User: The target is a GAF domain-containing protein from Rhodospirillales.

Target sequence: MNANTHLSGRHSAPPPNPARAGASMDSIVVWLQDPARRLHGMIREIPGFAPLRHISLSVYDSETDMLWAFPCHCDDTAKPEITEIDMSDVPSLVLLADGEEPRIVADMAAFGDQGRYHTHGARNSDSRSCMTAPITLDGRFLGFVIFGAAIPNFFTPAAQDTLLTFTEAFGILIERAAQLSD

Starting minibinder sequence: MPYDYEDDKLYLQEDLKGLTEEEIEEEIEKLIKRQGFEFLDEVFKGLDELEPIYLKVKKRLQQ

Co-folded model of the target and the binder:
């Protein structure tokens, strides 16, 4: 069994990336669980935000162009299921990462039975609407945060403004996880 | 979990909806630079208003 293939084949020398400050993605994901779940819990205590039952993070690895996506709901005590997503295979995420506006799905029913692997937390949940925001800190793309709400049309402009304030907080958490890992 | 290619096409149409053709061309150039023609040929195949714009940009960049 060749479980350690990720350690070979790196011959590029890109500029330093905080998410790659010597840390493995496994360590970063482990570090993020508790603080991300707590932040989601705080958001749900905001008046009107109880329907925001789901949150997922996707942490970007600029060395491999991969996203490491995992649920981090405040009510979830289960071991996280990590999904690896190759950005080069997902044009819609490439566009979202380059832009400055979140993606809003007003009603998940509009997509029928089709799931969204880059919003994987919403695919098999009771989410009726979804907001995916790029996490950018100091002009650097760090990943995505995905919010899932149990009602359609939850993400009004006011709700978006509130949640975008928290996207910077998630960015700070990602950078700290990278610094403390390794 | 396998990549759901059809989901991505739906998001592309929503993401580019409401942009001008010039704006769409700029976004397509960014995608081509990162992902190349072979993959994107399949991505844009059959996407109503988007496929003609993609082919226009592809032809321009191949010169």
């Amino acid at each position: 069994m060749n479980a350690n293939t990720h350690l070979s084949g790196r011959h590029s020398a890109p500029p330093p990336n905080p998410a790659r400050a010597g840390a493995s993605m496994d360590s970063i994901v482990v570090w993020l669980q508790d603080p991300a779940r707590r932040l989601h819990g705080m958001i749900r205590e905001i008046p009107g935000f109880a329907p925001l039952r789901h949150i997922s993070l996707s942490v970007y690895d600029s060395e491999t162009d991969m996203l490491w996506a995992f649920p981090c709901h405040c009510d979830d005590t289960a071991k996280p299921e990590i999904t690896e997503i190759d950005m080069s295979d997902v044009p819609s995420l490439v566009l979202l990462a380059d832009g400055e506006e979140p993606r809003i799905v007003a009603d998940m029913a509009a997509f029928g039975d089709q799931g969204r692997y880059h919003t994987h937390g919403a695919r098999n949940s009771d989410s009726r609407s979804c907001m995916t925001a790029p996490i950018t800190l100091d002009g650097r793309f760090l990943g995505f945060v995905i919010f899932g709400a149990a009602i359609p049309n939850f993400f009004t402009p006011a709700a978006q403004d509130t949640l975008l304030t928290f996207t910077e907080a998630f960015g700070i958490l990602i950078e700290r996880a990278a610094q403390l890992s390794d | 979990m396998p990549y759901d290619y059809e989901d991505d096409k739906l998001y592309l149409q929503e993401d580019l909806k409401g942009l001008t053709e010039e704006e769409i061309e700029e976004e397509i150039e960014k995608l081509i630079k990162r992902q190349g023609f072979e993959f994107l040929d399949e991505v844009f195949k059959g996407l109503d208003e988007l496929e003609p714009i993609y082919l226009k940009v592809k032809k321009r960049l191949q010169q």

All structures and changes in binding here are computed predictions, unconfirmed by measurement.

True or false: changing the binder's aspartate 15 to serine and glutamine 35 to glutamate would cost it some binding.

Expert: True, binding is predicted to fall. Originally, binder Asp15 forms a salt bridge with target Arg103, and binder Gln35 hydrogen-bonds to the target's Ser88 backbone. Serine lacks the charge and glutamate cannot donate that bond, so either could be responsible, but the variant cannot be placed reliably. The starting design remains the current lead.

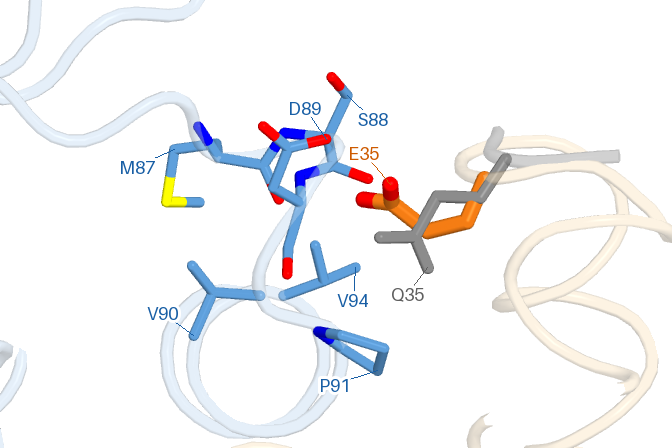
Glutamine 35 to glutamate is overlaid on the earlier pose near target Ser88 and Pro91, with the old side chain gray, the new orange and target residues blue. Here and below, any dashes link polar atoms that lie close in one sampled model; some don't hold up in repeat predictions, and the text doesn't count them.

User: How does aspartate 8 to threonine with glutamate 27 to tyrosine stack up against the current lead?

Expert: Behind it in predicted binding, so neither is kept. Binder Asp8 hydrogen-bonds to the side chain and backbone of target Ser92, while binder Glu27 only grazes target Leu95. Threonine may fail to reproduce those bonds, though the variant's position is uncertain.

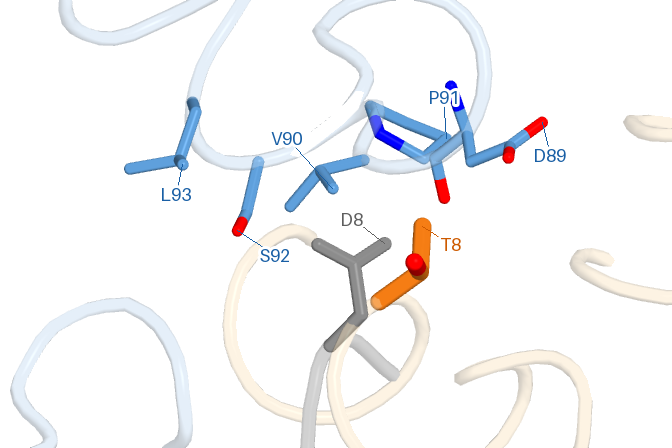
Aspartate 8 to threonine is overlaid on the earlier pose near target Val90 and Ser92.

User: Up, down or flat: how does aspartate 8 to glutamate with lysine 30 to tyrosine affect binding?

Expert: Up, by a large predicted margin, and this becomes the current lead. Binder Glu8 keeps the bonds to target Ser92, and its longer side chain also touches target Pro91 and forms a salt bridge with target Arg116. Where binder Lys30 hardly reaches target Asp98, Tyr30 rests against both it and target Val94. Either substitution could supply the gain.

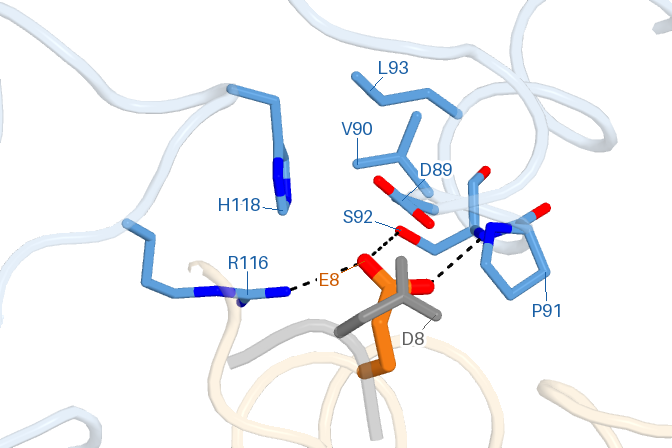
Aspartate 8 to glutamate is shown with target Pro91, Ser92 and Arg116.

User: Does tyrosine 3 to phenylalanine make the binder stickier?

Expert: No, it is modelled as less sticky, so tyrosine stays. Without its hydroxyl, this binder loop residue moves from target Tyr117 to Asp89 and Pro91, and binder Arg34 loses a hydrogen bond to target Tyr60. The hydroxyl may help position the ring, although it has no predicted hydrogen bond to the target.

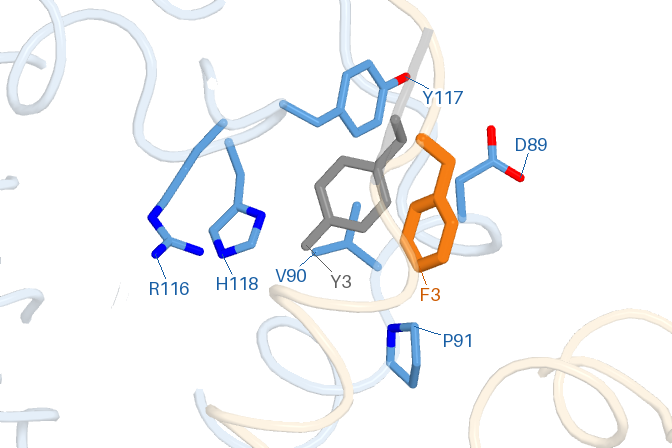
Tyrosine 3 to phenylalanine is shown with target Asp89, Pro91 and Tyr117.

User: True or false: aspartate 15 to threonine would weaken binding.

Expert: False; predicted binding improves, and Thr15 joins the current lead. This first-helix position trades its salt bridge with target Arg103 for a hydrogen bond and gains contact with target Leu95. Threonine's hydroxyl and methyl plausibly suit a spot between polar and greasy neighbours. Binder Glu14 and Leu16 also meet Arg103 and Leu95, respectively, though binder Asp7 loses its salt bridge to target Arg116.

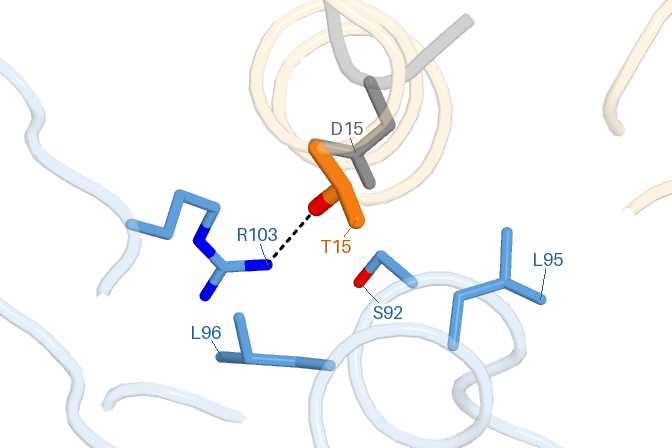
Aspartate 15 to threonine is shown with target Leu95 and Arg103.

User: How does tyrosine 11 to glycine with glutamate 14 to glutamine compare with the current lead?

Expert: Behind it on computed binding, and both are dropped. Binder Tyr11 nestles among target Arg103, Val105, Phe111 and His118 and hydrogen-bonds to target Thr119. Glycine offers only a backbone hydrogen bond to Arg103. Binder Gln14 still touches Arg103 and adds Phe111, so the missing ring is the likelier cause, though it is not tested alone.

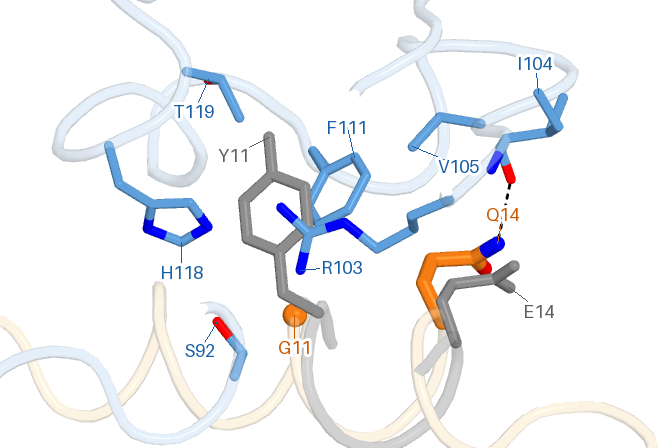
Tyrosine 11 to glycine and glutamate 14 to glutamine are shown with target Arg103, Phe111 and His118.

User: Up, down or flat: what does glutamine 35 to phenylalanine do to binding?

Expert: Flat, by prediction, so the current lead keeps glutamine. This second-helix position gives up its hydrogen bond to the target's Ser88 backbone, while the ring lies against target Ser88, Pro91 and Val94. The added nonpolar contact may roughly repay the lost bond.

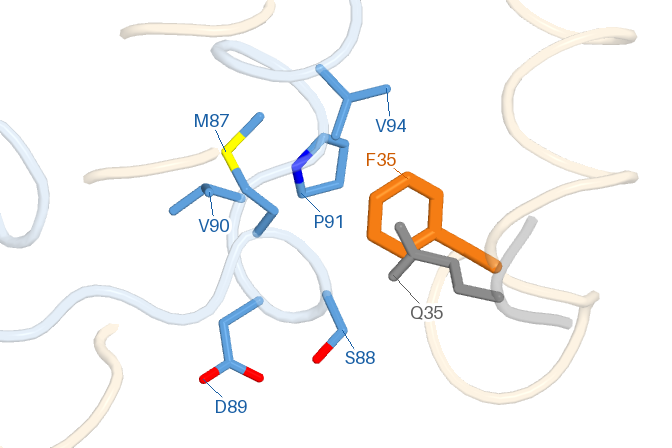
Glutamine 35 to phenylalanine is shown with target Ser88, Pro91 and Val94.

User: Does leucine 12 to isoleucine with glutamate 23 to aspartate make the binder stickier?

Expert: No, it is predicted to be far less sticky and is set aside. Binder Leu12 sits against target Ser92, whereas binder Glu23 has no lasting contact. Isoleucine branches closer to the backbone and might disturb the first helix's fit, but without a dependable model of the complex, that is conjecture.

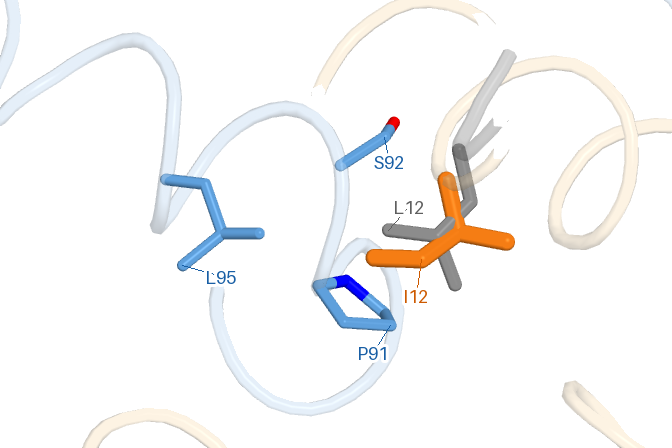
Leucine 12 to isoleucine is overlaid on the earlier pose near target Pro91, Ser92 and Leu95.

User: True or false: leucine 19 to glutamine with phenylalanine 39 to tyrosine would cost binding.

Expert: True, the predicted loss is large, and the current lead stands. Binder Tyr39 retains phenylalanine's contacts with target Asp89 and Pro91 and adds a hydrogen bond to the Asp89 backbone. Binder loop position 19 has no stable target contact either way, yet binder Thr15 loses its bond to target Arg103. Leucine might support the binder's own fold, which these contacts cannot establish.

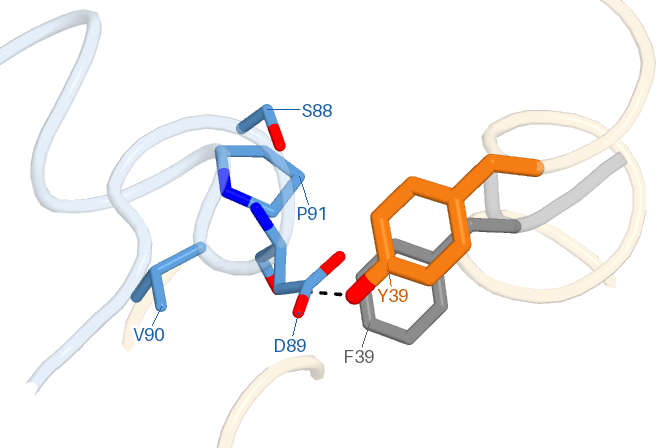
Phenylalanine 39 to tyrosine is shown with target Asp89, Val90 and Pro91.

User: How does tyrosine 5 to isoleucine with phenylalanine 39 to tyrosine stack up?

Expert: Ahead in predicted binding, so both enter the current lead. Binder Tyr39, in the third helix, again bonds to the target's Asp89 backbone, while binder position 5 makes no consistent contact before or after. The new bond may help, but Ile5 could contribute too. This also points to Gln19 as the previous variant's likely liability.

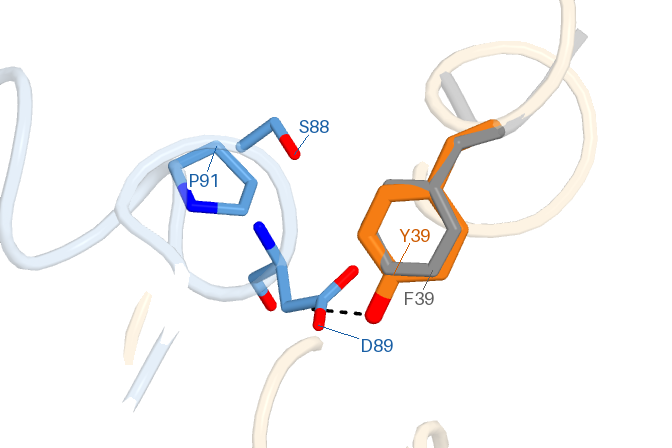
Phenylalanine 39 to tyrosine is shown with target Ser88, Asp89 and Pro91.

User: Up, down or flat: where does glutamate 8 to aspartate with threonine 15 to asparagine take binding?

Expert: Down sharply in the prediction, so neither is carried forward. Binder Glu8 bonds to target Ser92, and binder Thr15 spans target Leu95 and Arg103. Aspartate has less reach and asparagine lacks threonine's methyl group. Both could matter, but no trustworthy placement emerges to show how.

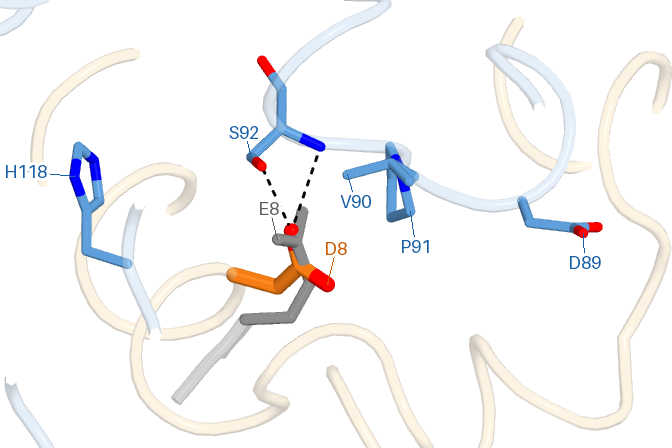
Glutamate 8 to aspartate is shown with target Val90, Pro91 and Ser92.

User: Is the binder stickier with tyrosine 3 to asparagine and glutamate 14 to lysine?

Expert: No, it is expected to be much less sticky, and both are discarded. In the current lead, binder Tyr3 touches target Asp89, Val90 and His118, and binder Glu14 lies against target Arg103. Asparagine removes the ring, and lysine could repel that arginine. These are inferences, since the variant's bound arrangement is unresolved.

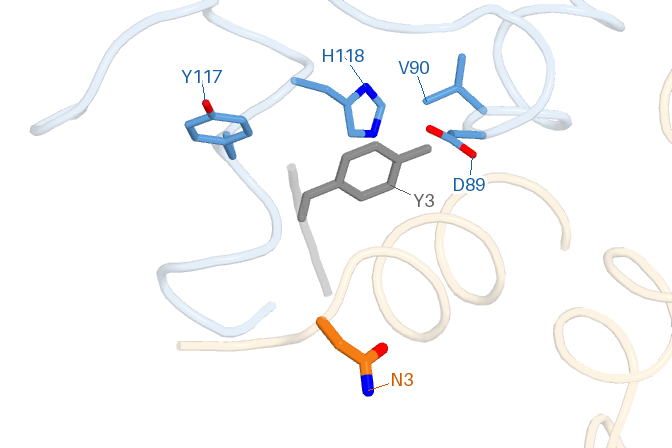
Tyrosine 3 to asparagine is overlaid on the earlier pose near target Asp89, Val90 and His118.

User: True or false: tyrosine 3 to glutamine with arginine 34 to histidine would reduce binding.

Expert: True, computed binding drops steeply, leaving the current lead unchanged. The contacts of binder Tyr3 disappear, as do binder Arg34's salt bridge to target Asp65 and its contact with target Val94. Neither replacement engages the target consistently, and a restored salt bridge from binder Asp7 to target Arg116 apparently cannot compensate.

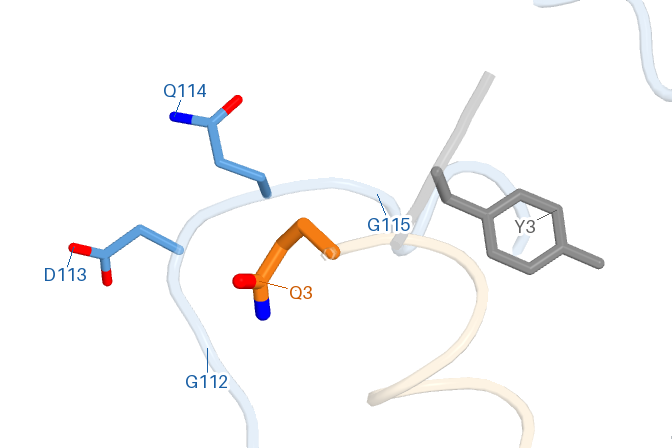
Tyrosine 3 to glutamine is shown near target Asp113, Gln114 and Gly115, with the old binder overlaid on the new pose.

User: How does glutamate 27 to glutamine with leucine 40 to tyrosine fare against the current lead?

Expert: Behind it in modelled binding, so neither stays. Binder Gln27 still touches target Leu95 and removes a negative charge near target Asp98, which ought to be favorable. Binder Tyr40 meets target Pro91 just as leucine does. Binder Thr15 slips off Leu95, but the contacts do not clearly explain the decline.

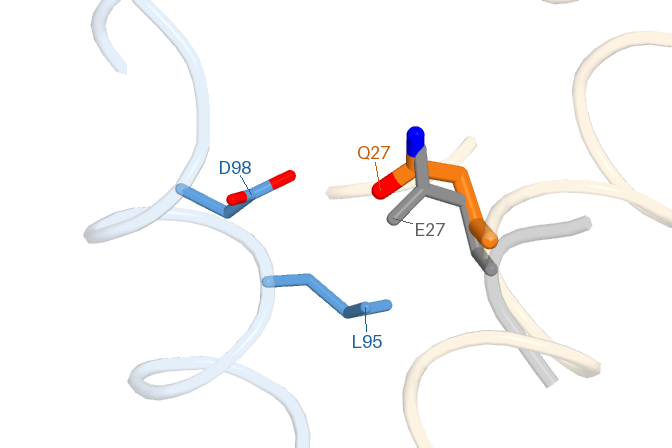
Glutamate 27 to glutamine is shown with target Leu95 and Asp98.

User: Up, down or flat: how does aspartate 7 to tyrosine affect binding?

Expert: Flat in the prediction, so aspartate remains. Binder Asp7 hydrogen-bonds to the target's Gly115 backbone, whereas tyrosine leans on target Gln114, Gly115 and His118 without that bond. Broader contact again seems to balance a lost polar interaction.

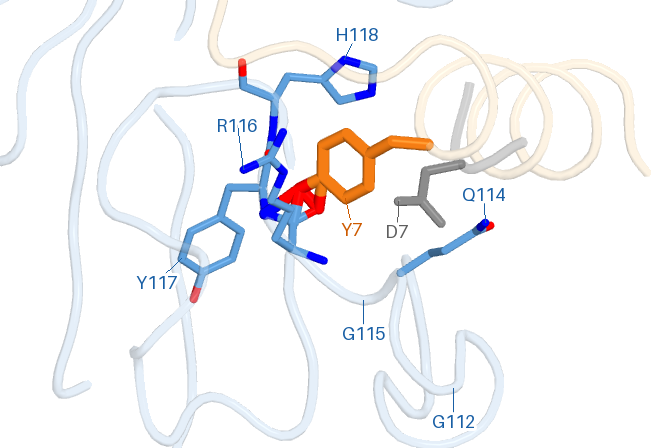
Aspartate 7 to tyrosine is shown with target Gln114, Gly115 and His118.

User: Which design is best overall?

Expert: The current lead, which is predicted to bind far better than the start. It carries tyrosine 5 to isoleucine, aspartate 8 to glutamate, aspartate 15 to threonine, lysine 30 to tyrosine and phenylalanine 39 to tyrosine.

Final sequence: MPYDIEDEKLYLQETLKGLTEEEIEEEIEYLIKRQGFEYLDEVFKGLDELEPIYLKVKKRLQQ

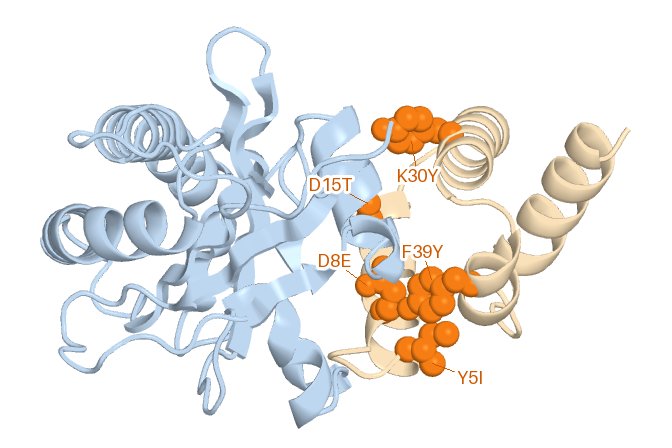
The final complex shows the target in pale blue and the binder in pale orange, with side chains that differ from the start as orange spheres.

User: What does this target want from a binder?

Expert: The predictions favor covering the target's nonpolar Pro91, Val94 and Leu95 while pairing with the polar groups around them. On the binder's first helix, that means a long acidic side chain at 8 for target Ser92, an aromatic ring at 11 for target Phe111 and His118, leucine at 12, and a small, partly nonpolar hydrogen bonder at 15 for target Leu95 and Arg103. Elsewhere on the binder, they favor tyrosines at 3, 30 and 39, and arginine at 34 facing target Asp65. Of these preferences, only Tyr3 and Thr15 rest on single substitutions.

Aromatic rings at binder positions 7 and 35 bring no predicted gain. The paired variants argue, less directly, against removing the rings at 3 and 11, shortening Glu8, placing a positive charge beside target Arg103, or making the binder's Leu19 polar, even though it lies outside the interface.